# Side-chain preferences of a minibinder against a Pseudomonadota globin

## The covered surface

The binder covered a largely helical surface on a globin domain-containing protein from Pseudomonadota. An acidic stretch near the target's N-terminus lay beside a patch of tyrosine, leucine and methionine side chains, with another glutamate at the far edge. All structures were computed, and every statement about binding rests on a prediction, with nothing measured.

Target sequence: MGNATEQHAELFNDSYERCIDNPNPPGFLQRFYKVFLSSSEEVAEKFKNTDFEKQTRVLKASLYYLMLSCNGSPEAMAHLRRIACLHSRKQLDIRPELYDLWLASLLQAAREYDPRFDQQTETAWRQVLSHGIDFMKSRY

Starting binder, 70 residues: MKLEEFRRIIRRIKSPIMRYIILRMAAMLVGDLGSFRRLEKKYGLEKIKELSEKIEALIKVVERRIRKLE

In silico complex, binder last:
């Protein structure tokens, strides 16, 4: 009997690498931001003055820590607590619904950039990322 | 990412498969996946996941890159 958590992590990791390796312009991470900013005027306004070169590095770090949180890392949870505080109602005011748009936009970009993206792959992305996303929503 | 944080994270992970996956994510974050690909080509993925000595070598590769970025 295989370890389902390890299988989802492996599928996610392999899919993410295929997305990053895909040379089609503008690139996986840039495409994600295009989709995300287009999904909502609220999102577009919150990113109005964003340096997207810096934000691309932030996204890579977010995926790393979200995957670690799924694996139970106390260090990842400490990181997510700090980020959740910054996103909370009294700070950046990132409403829980915006996390849903974030995940949907990320999956849309992954579908476009991973040549082997299928339902099993999508399930792996959702399973790996949902734990940390749900935690951050809960701290609004 | 800080070097001490990375060391704590990796030390806590006991499953060799999960250590390898997380190290690979870390390598993508810090921009050095080449060492992983060379080992995969040489030994095959399943064998590299089982070789604890090779996992330790990969940890040092990522640590070195993190140190440069600090």
């Amino acid at each position: 009997m295989g370890n389902a958590t390890e299988q989802h992590a492996e599928l996610f990791n392999d899919s993410y690498e295929r997305c990053i390796d895909n040379p089609n312009p503008p690139g996986f991470l840039q495409r994600f931001y295009k989709v995300f900013l287009s999904s909502s005027e609220e999102v577009a306004e919150k990113f109005k003055n964003t340096d997207f070169e810096k934000q691309t590095r932030v996204l890579k770090a977010s995926l790393y820590y979200l995957m670690l949180s799924c694996n139970g890392s106390p260090e990842a949870m400490a990181h997510l607590r700090r980020i959740a505080c910054l996103h909370s109602r009294k700070q950046l005011d990132i409403r829980p619904e915006l996390y849903d748009l974030w995940l949907a936009s990320l999956l849309q970009a992954a579908r476009e950039y991973d040549p082997r993206f299928d339902q099993q792959t999508e399930t792996a992305w959702r399973q790996v990322l949902s734990h940390g996303i749900d935690f951050m929503k809960s701290r609004y | 990412m800080k070097l001490e944080e990375f060391r704590r994270i990796i030390r806590r992970i006991k499953s060799p498969i999960m250590r390898y996956i997380i190290l690979r994510m870390a390598a993508m974050l810090v921009g050095d996946l080449g060492s992983f690909r060379r080992l995969e080509k040489k030994y095959g993925l399943e064998k590299i996941k089982e070789l604890s000595e090779k996992i330790e070598a990969l940890i040092k590769v990522v640590e070195r890159r993190i140190r440069k970025l600090e």

Binder helix 2 lay across the acidic stretch and the hydrophobic patch, while helix 1 reached the target's Tyr65, Leu68 and Glu75. Each mutant was made from the best binder so far, called the parent, and compared with it. All mutations were in the binder.

## Helix 2 and its flanks

The first mutant carried aspartate in place of Lys2, lysine in place of Arg8, phenylalanine in place of Met25 and alanine in place of Met28. It was expected to be a weaker binder. Lys8 lacked the arginine's salt bridge to target Glu75, and Ala28 no longer reached target Glu17. Phe25 occupied much the same hydrophobic site as the methionine, and position 2 made no lasting contact. The lost contacts may have been responsible, but no mutation was isolated.

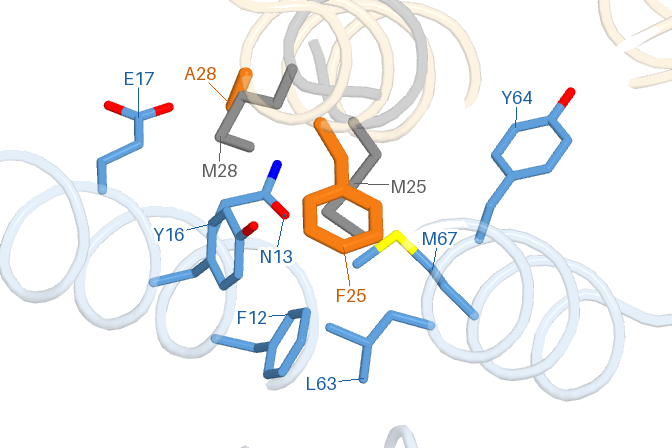
Phenylalanine in place of Met25 and alanine in place of Met28 near target Phe12, Tyr16 and Glu17, with old side chains gray, new ones orange and target residues blue. These views use one predicted model apiece and draw its polar contacts as dashes; the discussion ignores those that don't recur across predictions.

Proline in place of Ala26, with glutamate in place of Lys49, was strongly disfavored by the calculation. No reliable pose emerged. In the parent, Ala26 had rested against target Tyr64 and Lys49 had paired with target Glu10. Proline could have distorted helix 2, and the charge reversal could have repelled the acidic surface.

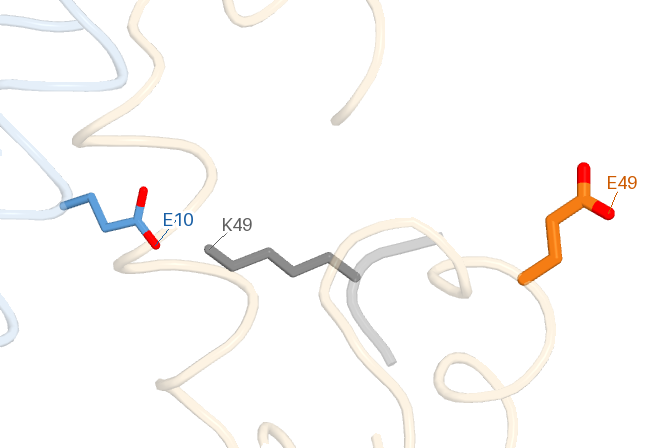
Glutamate in place of Lys49, overlaid on the parent's pose, with target Glu10.

With methionine in place of both Ile17 and Arg24, the mutant was expected to be a much weaker binder. It could not be placed with confidence. Ile17 had touched target Glu6, and Arg24 had formed a salt bridge to target Glu17. Removing a positive charge opposite the acidic stretch was a plausible cause.

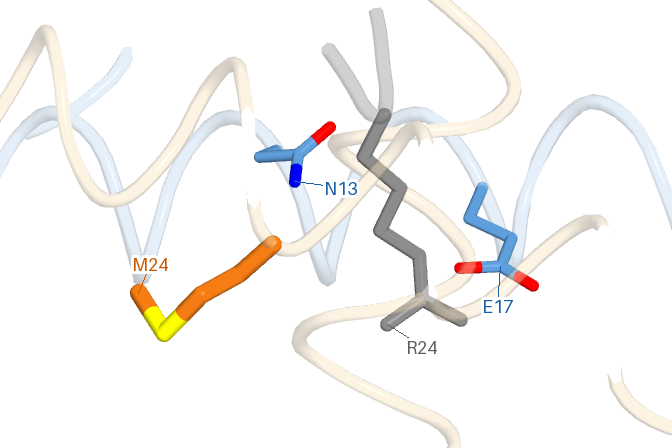
Methionine in place of Arg24, overlaid on the parent's pose, with target Asn13 and Glu17.

Asparagine in place of Ile21 and methionine in place of Leu33 left predicted binding about unchanged, and the parent was retained. Asn21 gave up the isoleucine's contact with target Met67 but hydrogen-bonded to target Asn13, while Met33 only grazed target Glu17. Binder Arg24 also gained a salt bridge to target Asp14. New polar interactions may have offset the lost packing.

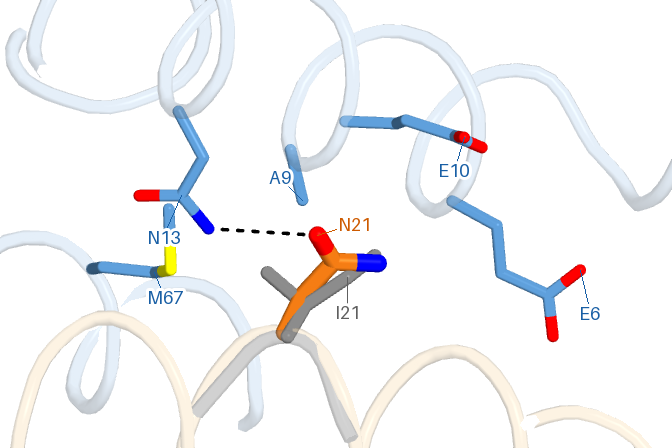
Asparagine in place of Ile21, with target Ala9, Glu10, Asn13 and Met67.

The calculation strongly disfavored a mutant with glutamine in place of both Glu5 and Arg8, valine in place of Ile17 and glycine in place of Leu29. Its position on the target was uncertain. In the parent, Glu5 had hydrogen-bonded to target Tyr65, Arg8 had paired with target Glu75, and Leu29 had lain against target Lys60, Ala61 and Tyr64. Glycine offers no side chain for such packing and destabilizes helices, but several anchors had changed at once.

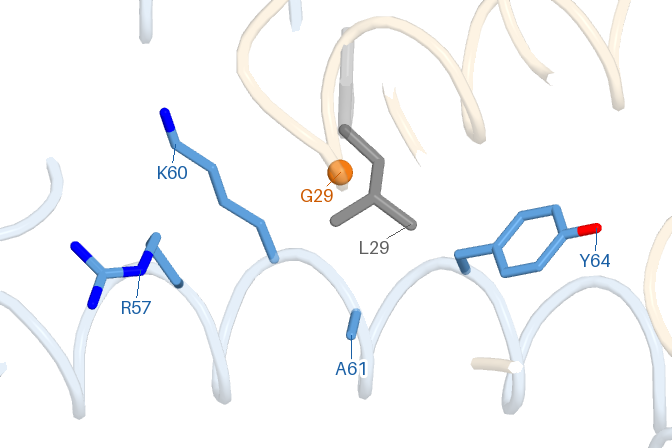
Glycine in place of Leu29, with target Arg57, Lys60, Ala61 and Tyr64.

## The acidic stretch and the central patch

Threonine in place of Ile13 and leucine in place of Ile17 gave a mutant expected to be a stronger binder, which became the parent. Ile13 had only brushed target Asn71, and Thr13 made no persistent contact. Position 17 shifted its packing from target Glu6 to Glu10. Leucine suits a helix better than a β-branched residue does, which may have helped, although the credit could not be divided.

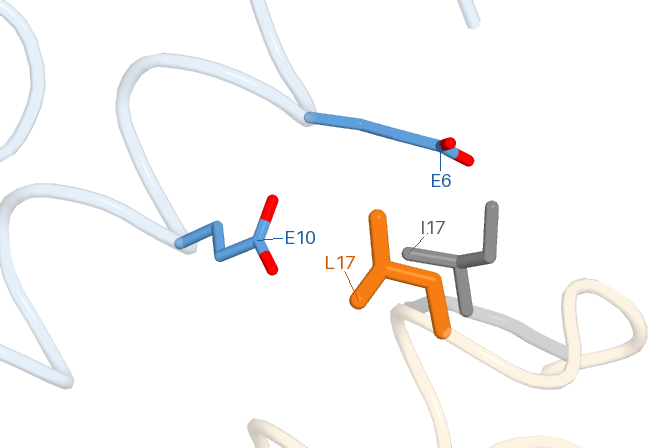
Leucine in place of Ile17, with target Glu6 and Glu10.

Alanine in place of Ser15, combined with lysine in place of Met18, was expected to make a far weaker binder. Ala15 could not keep the serine's hydrogen bond to target Glu6. Lys18 hydrogen-bonded to the backbone of target Asn71 but lost the methionine's packing against target Glu6 and Ala9. A positive charge near the acidic stretch apparently did not make up for these specific contacts.

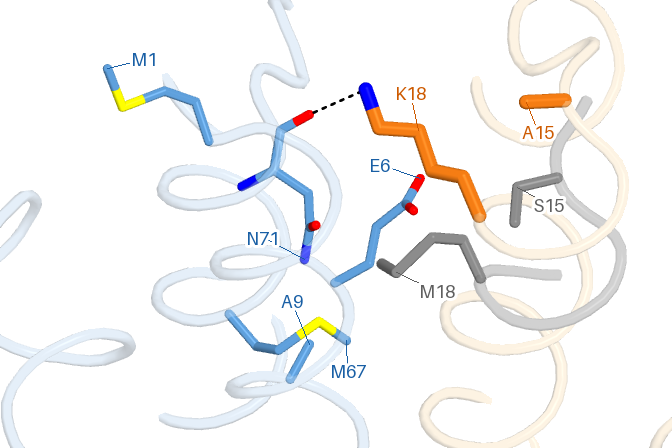
Lysine in place of Met18 and alanine in place of Ser15, with target Glu6, Ala9 and Asn71.

A mutant with alanine in place of Leu23 and phenylalanine in place of Met25 was favored by the calculation, and both mutations were carried forward. Position 23 had no steady contact before or after. Phe25 sat among target Phe12, Tyr16, Leu63, Tyr64 and Met67, as the methionine had, and binder Ile22 now reached target Tyr64. A rigid ring plausibly suited this aromatic pocket. Phe25 had also been present in the first mutant, so its setback may have come from the accompanying mutations.

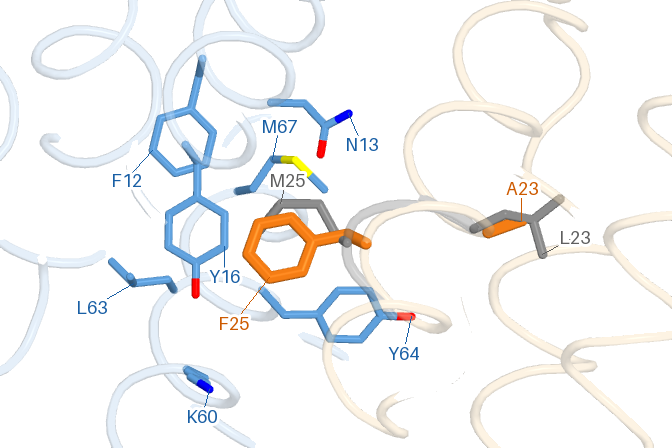
Phenylalanine in place of Met25 and alanine in place of Leu23, with target Phe12, Tyr16, Leu63, Tyr64 and Met67.

Leucine in place of both Glu5 and Ile21 was disfavored. Leu5 packed more widely, reaching target Leu68 and His79, but could not hydrogen-bond to target Tyr65. Leu21 lost contact with target Met67, and binder Ile22 and Phe25 both lost target Tyr64. Extra hydrophobic contact at the edge seemingly did not repay the missing bond and looser center.

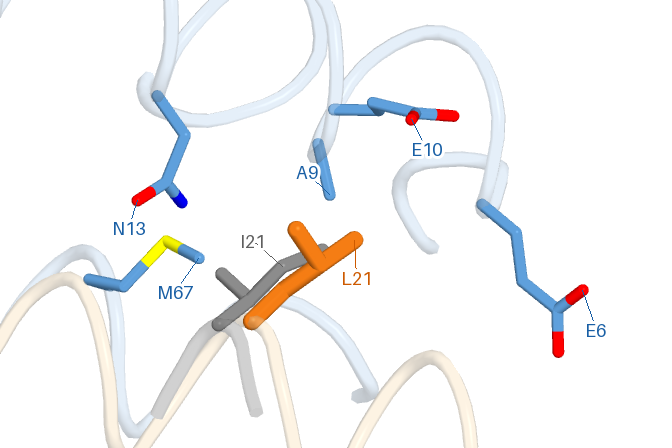
Leucine in place of Ile21, with target Ala9, Glu10, Asn13 and Met67.

## The periphery and helix 1

The next mutant had serine in place of Lys2, phenylalanine in place of Leu39, and aspartate in place of both Glu50 and Ser52. It was expected to be a stronger binder and became the parent. None of these positions touched the target steadily before or after, so direct contacts did not explain the gain. Elsewhere, binder Arg24 gained a salt bridge to target Asp14, Ser35 hydrogen-bonded to target Asp21, and Phe36 met target Glu17, while binder Lys49 lost its pairing with target Glu10. The binder may have settled differently along the acidic stretch.

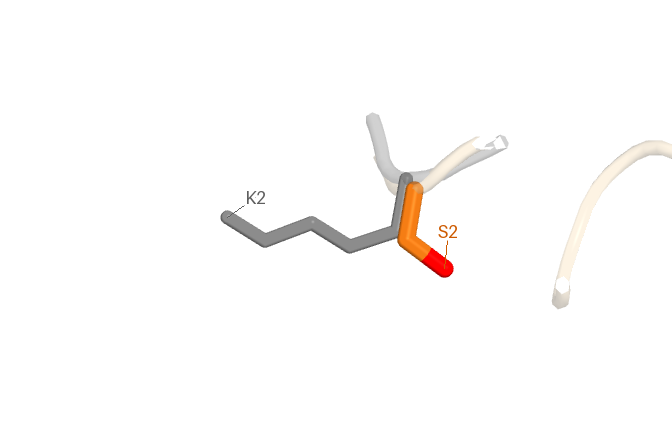
Serine in place of Lys2, with no target residue close enough to be drawn.

Threonine in place of Glu5 and glutamine in place of Arg8 were together strongly disfavored. The shorter Thr5 lost both the hydrogen bond and the packing with target Tyr65. Neutral Gln8 touched target Glu75 but could not form a salt bridge. Helix 1 had thus lost much of its polar attachment.

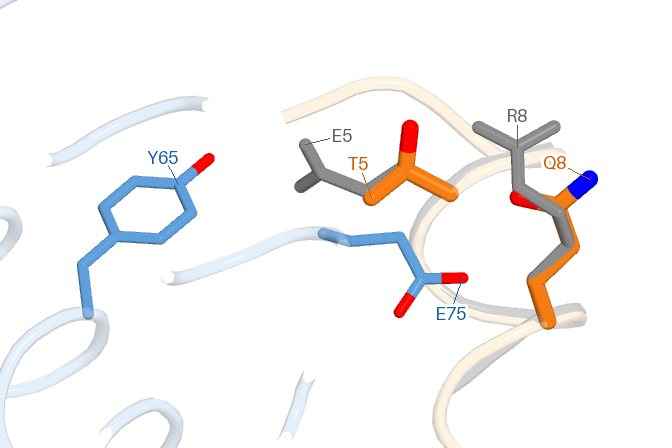
Threonine in place of Glu5 and glutamine in place of Arg8, with target Tyr65 and Glu75.

A much weaker binder was also expected with tyrosine in place of Glu5 and lysine in place of Arg8. Tyr5 lay against target Tyr65, but its hydrogen bonds went to the backbone of target Glu75 and Ala76. Lys8 scarcely reached target Glu75. As in the first mutant, lysine kept the charge without keeping the salt bridge, suggesting that arginine's reach and broad guanidinium group mattered.

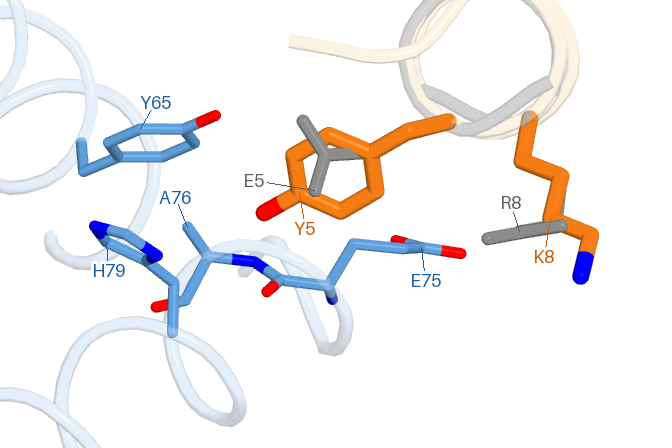
Tyrosine in place of Glu5 and lysine in place of Arg8, with target Tyr65, Glu75, Ala76 and His79.

Isoleucine in place of Phe6, glutamate in place of Arg8, lysine in place of Arg12 and tyrosine in place of Leu29 made a mutant that the calculation strongly disfavored. Glu8 put a negative charge beside target Glu75, and the unchanged binder Glu5 lost its hold on target Tyr65. Lys12 kept a salt bridge to target Glu75 but lost target Pro74. Ile6 and Tyr29 had the same partners as their predecessors, leaving repulsion at position 8 as the most evident explanation.

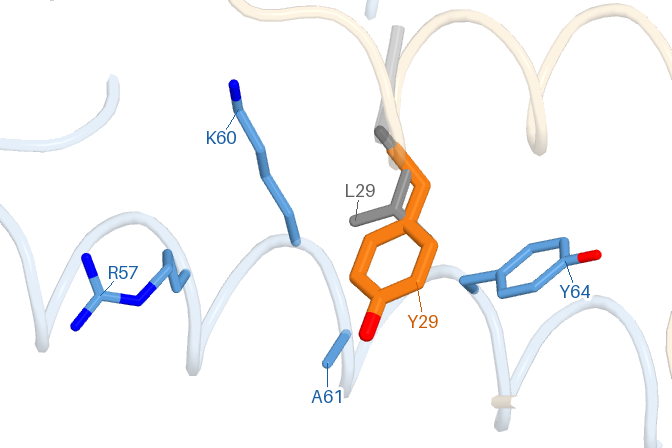
Tyrosine in place of Leu29, with target Arg57, Lys60, Ala61 and Tyr64.

## Packing around helix 2 and its neighbors

A mutant bearing tryptophan in place of Phe6, arginine in place of Leu17, glutamine in place of Met18 and glutamate in place of Leu29 was expected to be a far weaker binder. No dependable complex was predicted. Phe6 had barely met the target, whereas Leu17, Met18 and Leu29 had all packed against it. Making these polar together probably removed too much hydrophobic surface from helix 2.

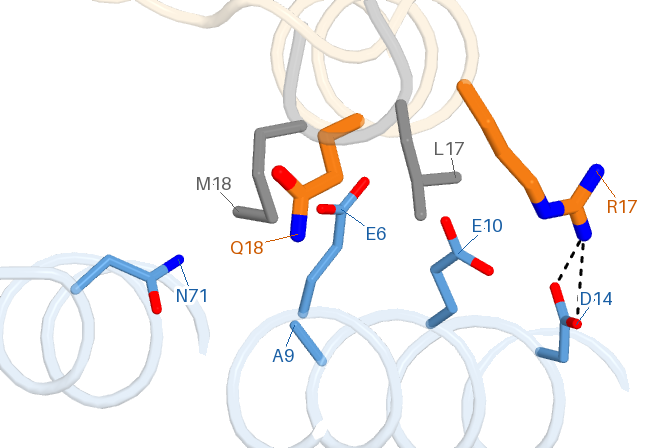
Glutamine in place of Met18 and arginine in place of Leu17, with target Glu6, Ala9, Glu10 and Asn71.

The calculation strongly disfavored serine in place of Glu5 combined with tyrosine in place of Phe6, alanine in place of Ile21 and asparagine in place of Arg37. Ser5 lost target Tyr65, and Tyr6 remained marginal. Ala21 made a backbone hydrogen bond with target Asn13 but shed the isoleucine's packing. Asn37 traded a faint contact with target Asp21 for a backbone hydrogen bond with target Glu17. The shortened side chains at positions 5 and 21 were the likeliest liabilities.

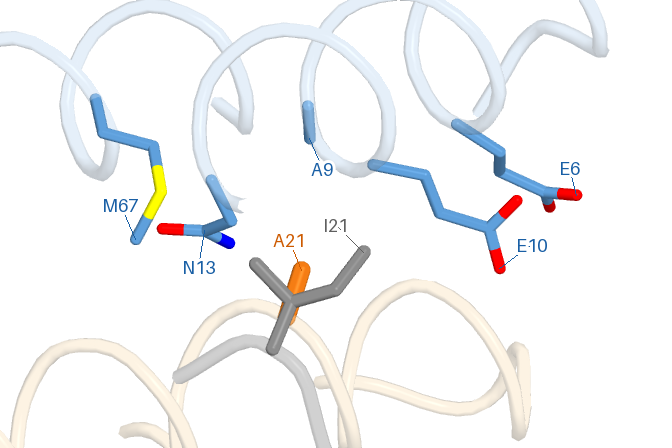
Alanine in place of Ile21, with target Ala9, Glu10, Asn13 and Met67.

With asparagine in place of Glu5 and valine in place of Ile22, a much weaker binder was expected. Val22 preserved the contact with target Leu68. Asn5, however, no longer reached target Tyr65, and binder Arg8 lost its salt bridge to target Glu75. This pointed to position 5, and suggested that Glu5 helped to position its neighbor.

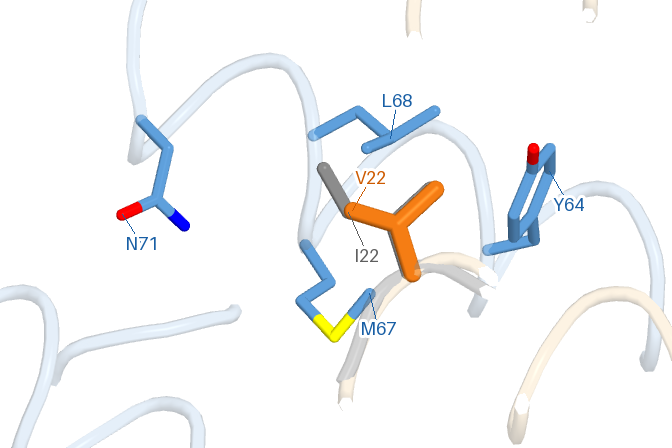
Valine in place of Ile22, with target Tyr64, Met67, Leu68 and Asn71.

Aspartate in place of Ser15, with leucine in place of Met18, was disfavored. Asp15 replaced the hydrogen bond to target Glu6 with a close approach of like charges. Leu18 lost target Ala9 and only skimmed target Glu6 and Asn71, perhaps because it lacked methionine's reach and flexibility.

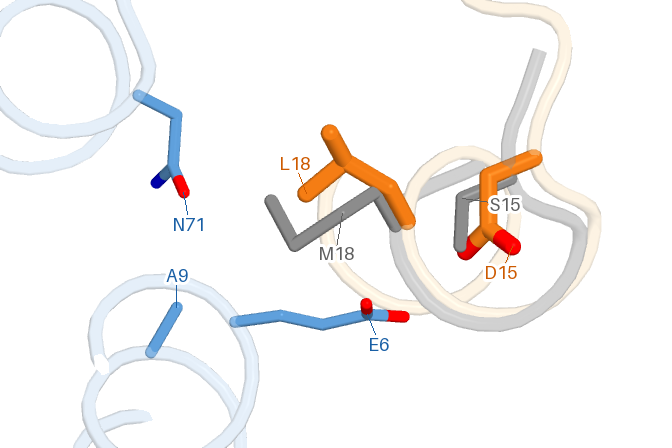
Leucine in place of Met18 and aspartate in place of Ser15, with target Glu6, Ala9 and Asn71.

## The interface as a whole

The best design carried Ser2, Thr13, Leu17, Ala23, Phe25, Phe39, Asp50 and Asp52. It was expected to be a much stronger binder than the starting design, and its interface was predicted with confidence.

Final binder: MSLEEFRRIIRRTKSPLMRYIIARFAAMLVGDLGSFRRFEKKYGLEKIKDLDEKIEALIKVVERRIRKLE

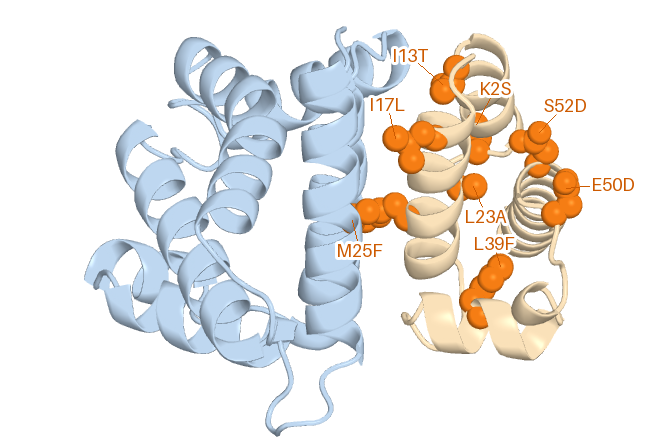
The final complex, with the target pale blue, the binder pale orange and side chains that differ from the start as orange spheres.

The predictions favored a hydrophobic face on binder helix 2, with Phe25 in the pocket around target Phe12, Tyr16 and Tyr64, flanked by Ile22, Ala26 and Leu29. Leu17, Met18 and Ile21 continued this face onto the acidic stretch. Position 21 also tolerated asparagine, which hydrogen-bonded to target Asn13.

Around this core, the predictions favored specific polar partners: binder Glu5 for target Tyr65, Arg8 and Arg12 for target Glu75, Ser15 for target Glu6, and Arg24 for target Asp14 and Glu17. Every mutant that replaced Glu5, Arg8, Ser15, Met18 or Leu29 was disfavored, although none of these was changed alone. The features the calculation suggested avoiding were negative charges beside target Glu6 or Glu75, short side chains at binder position 5, proline or glycine within helix 2, and wholesale polar replacement of its hydrophobic face.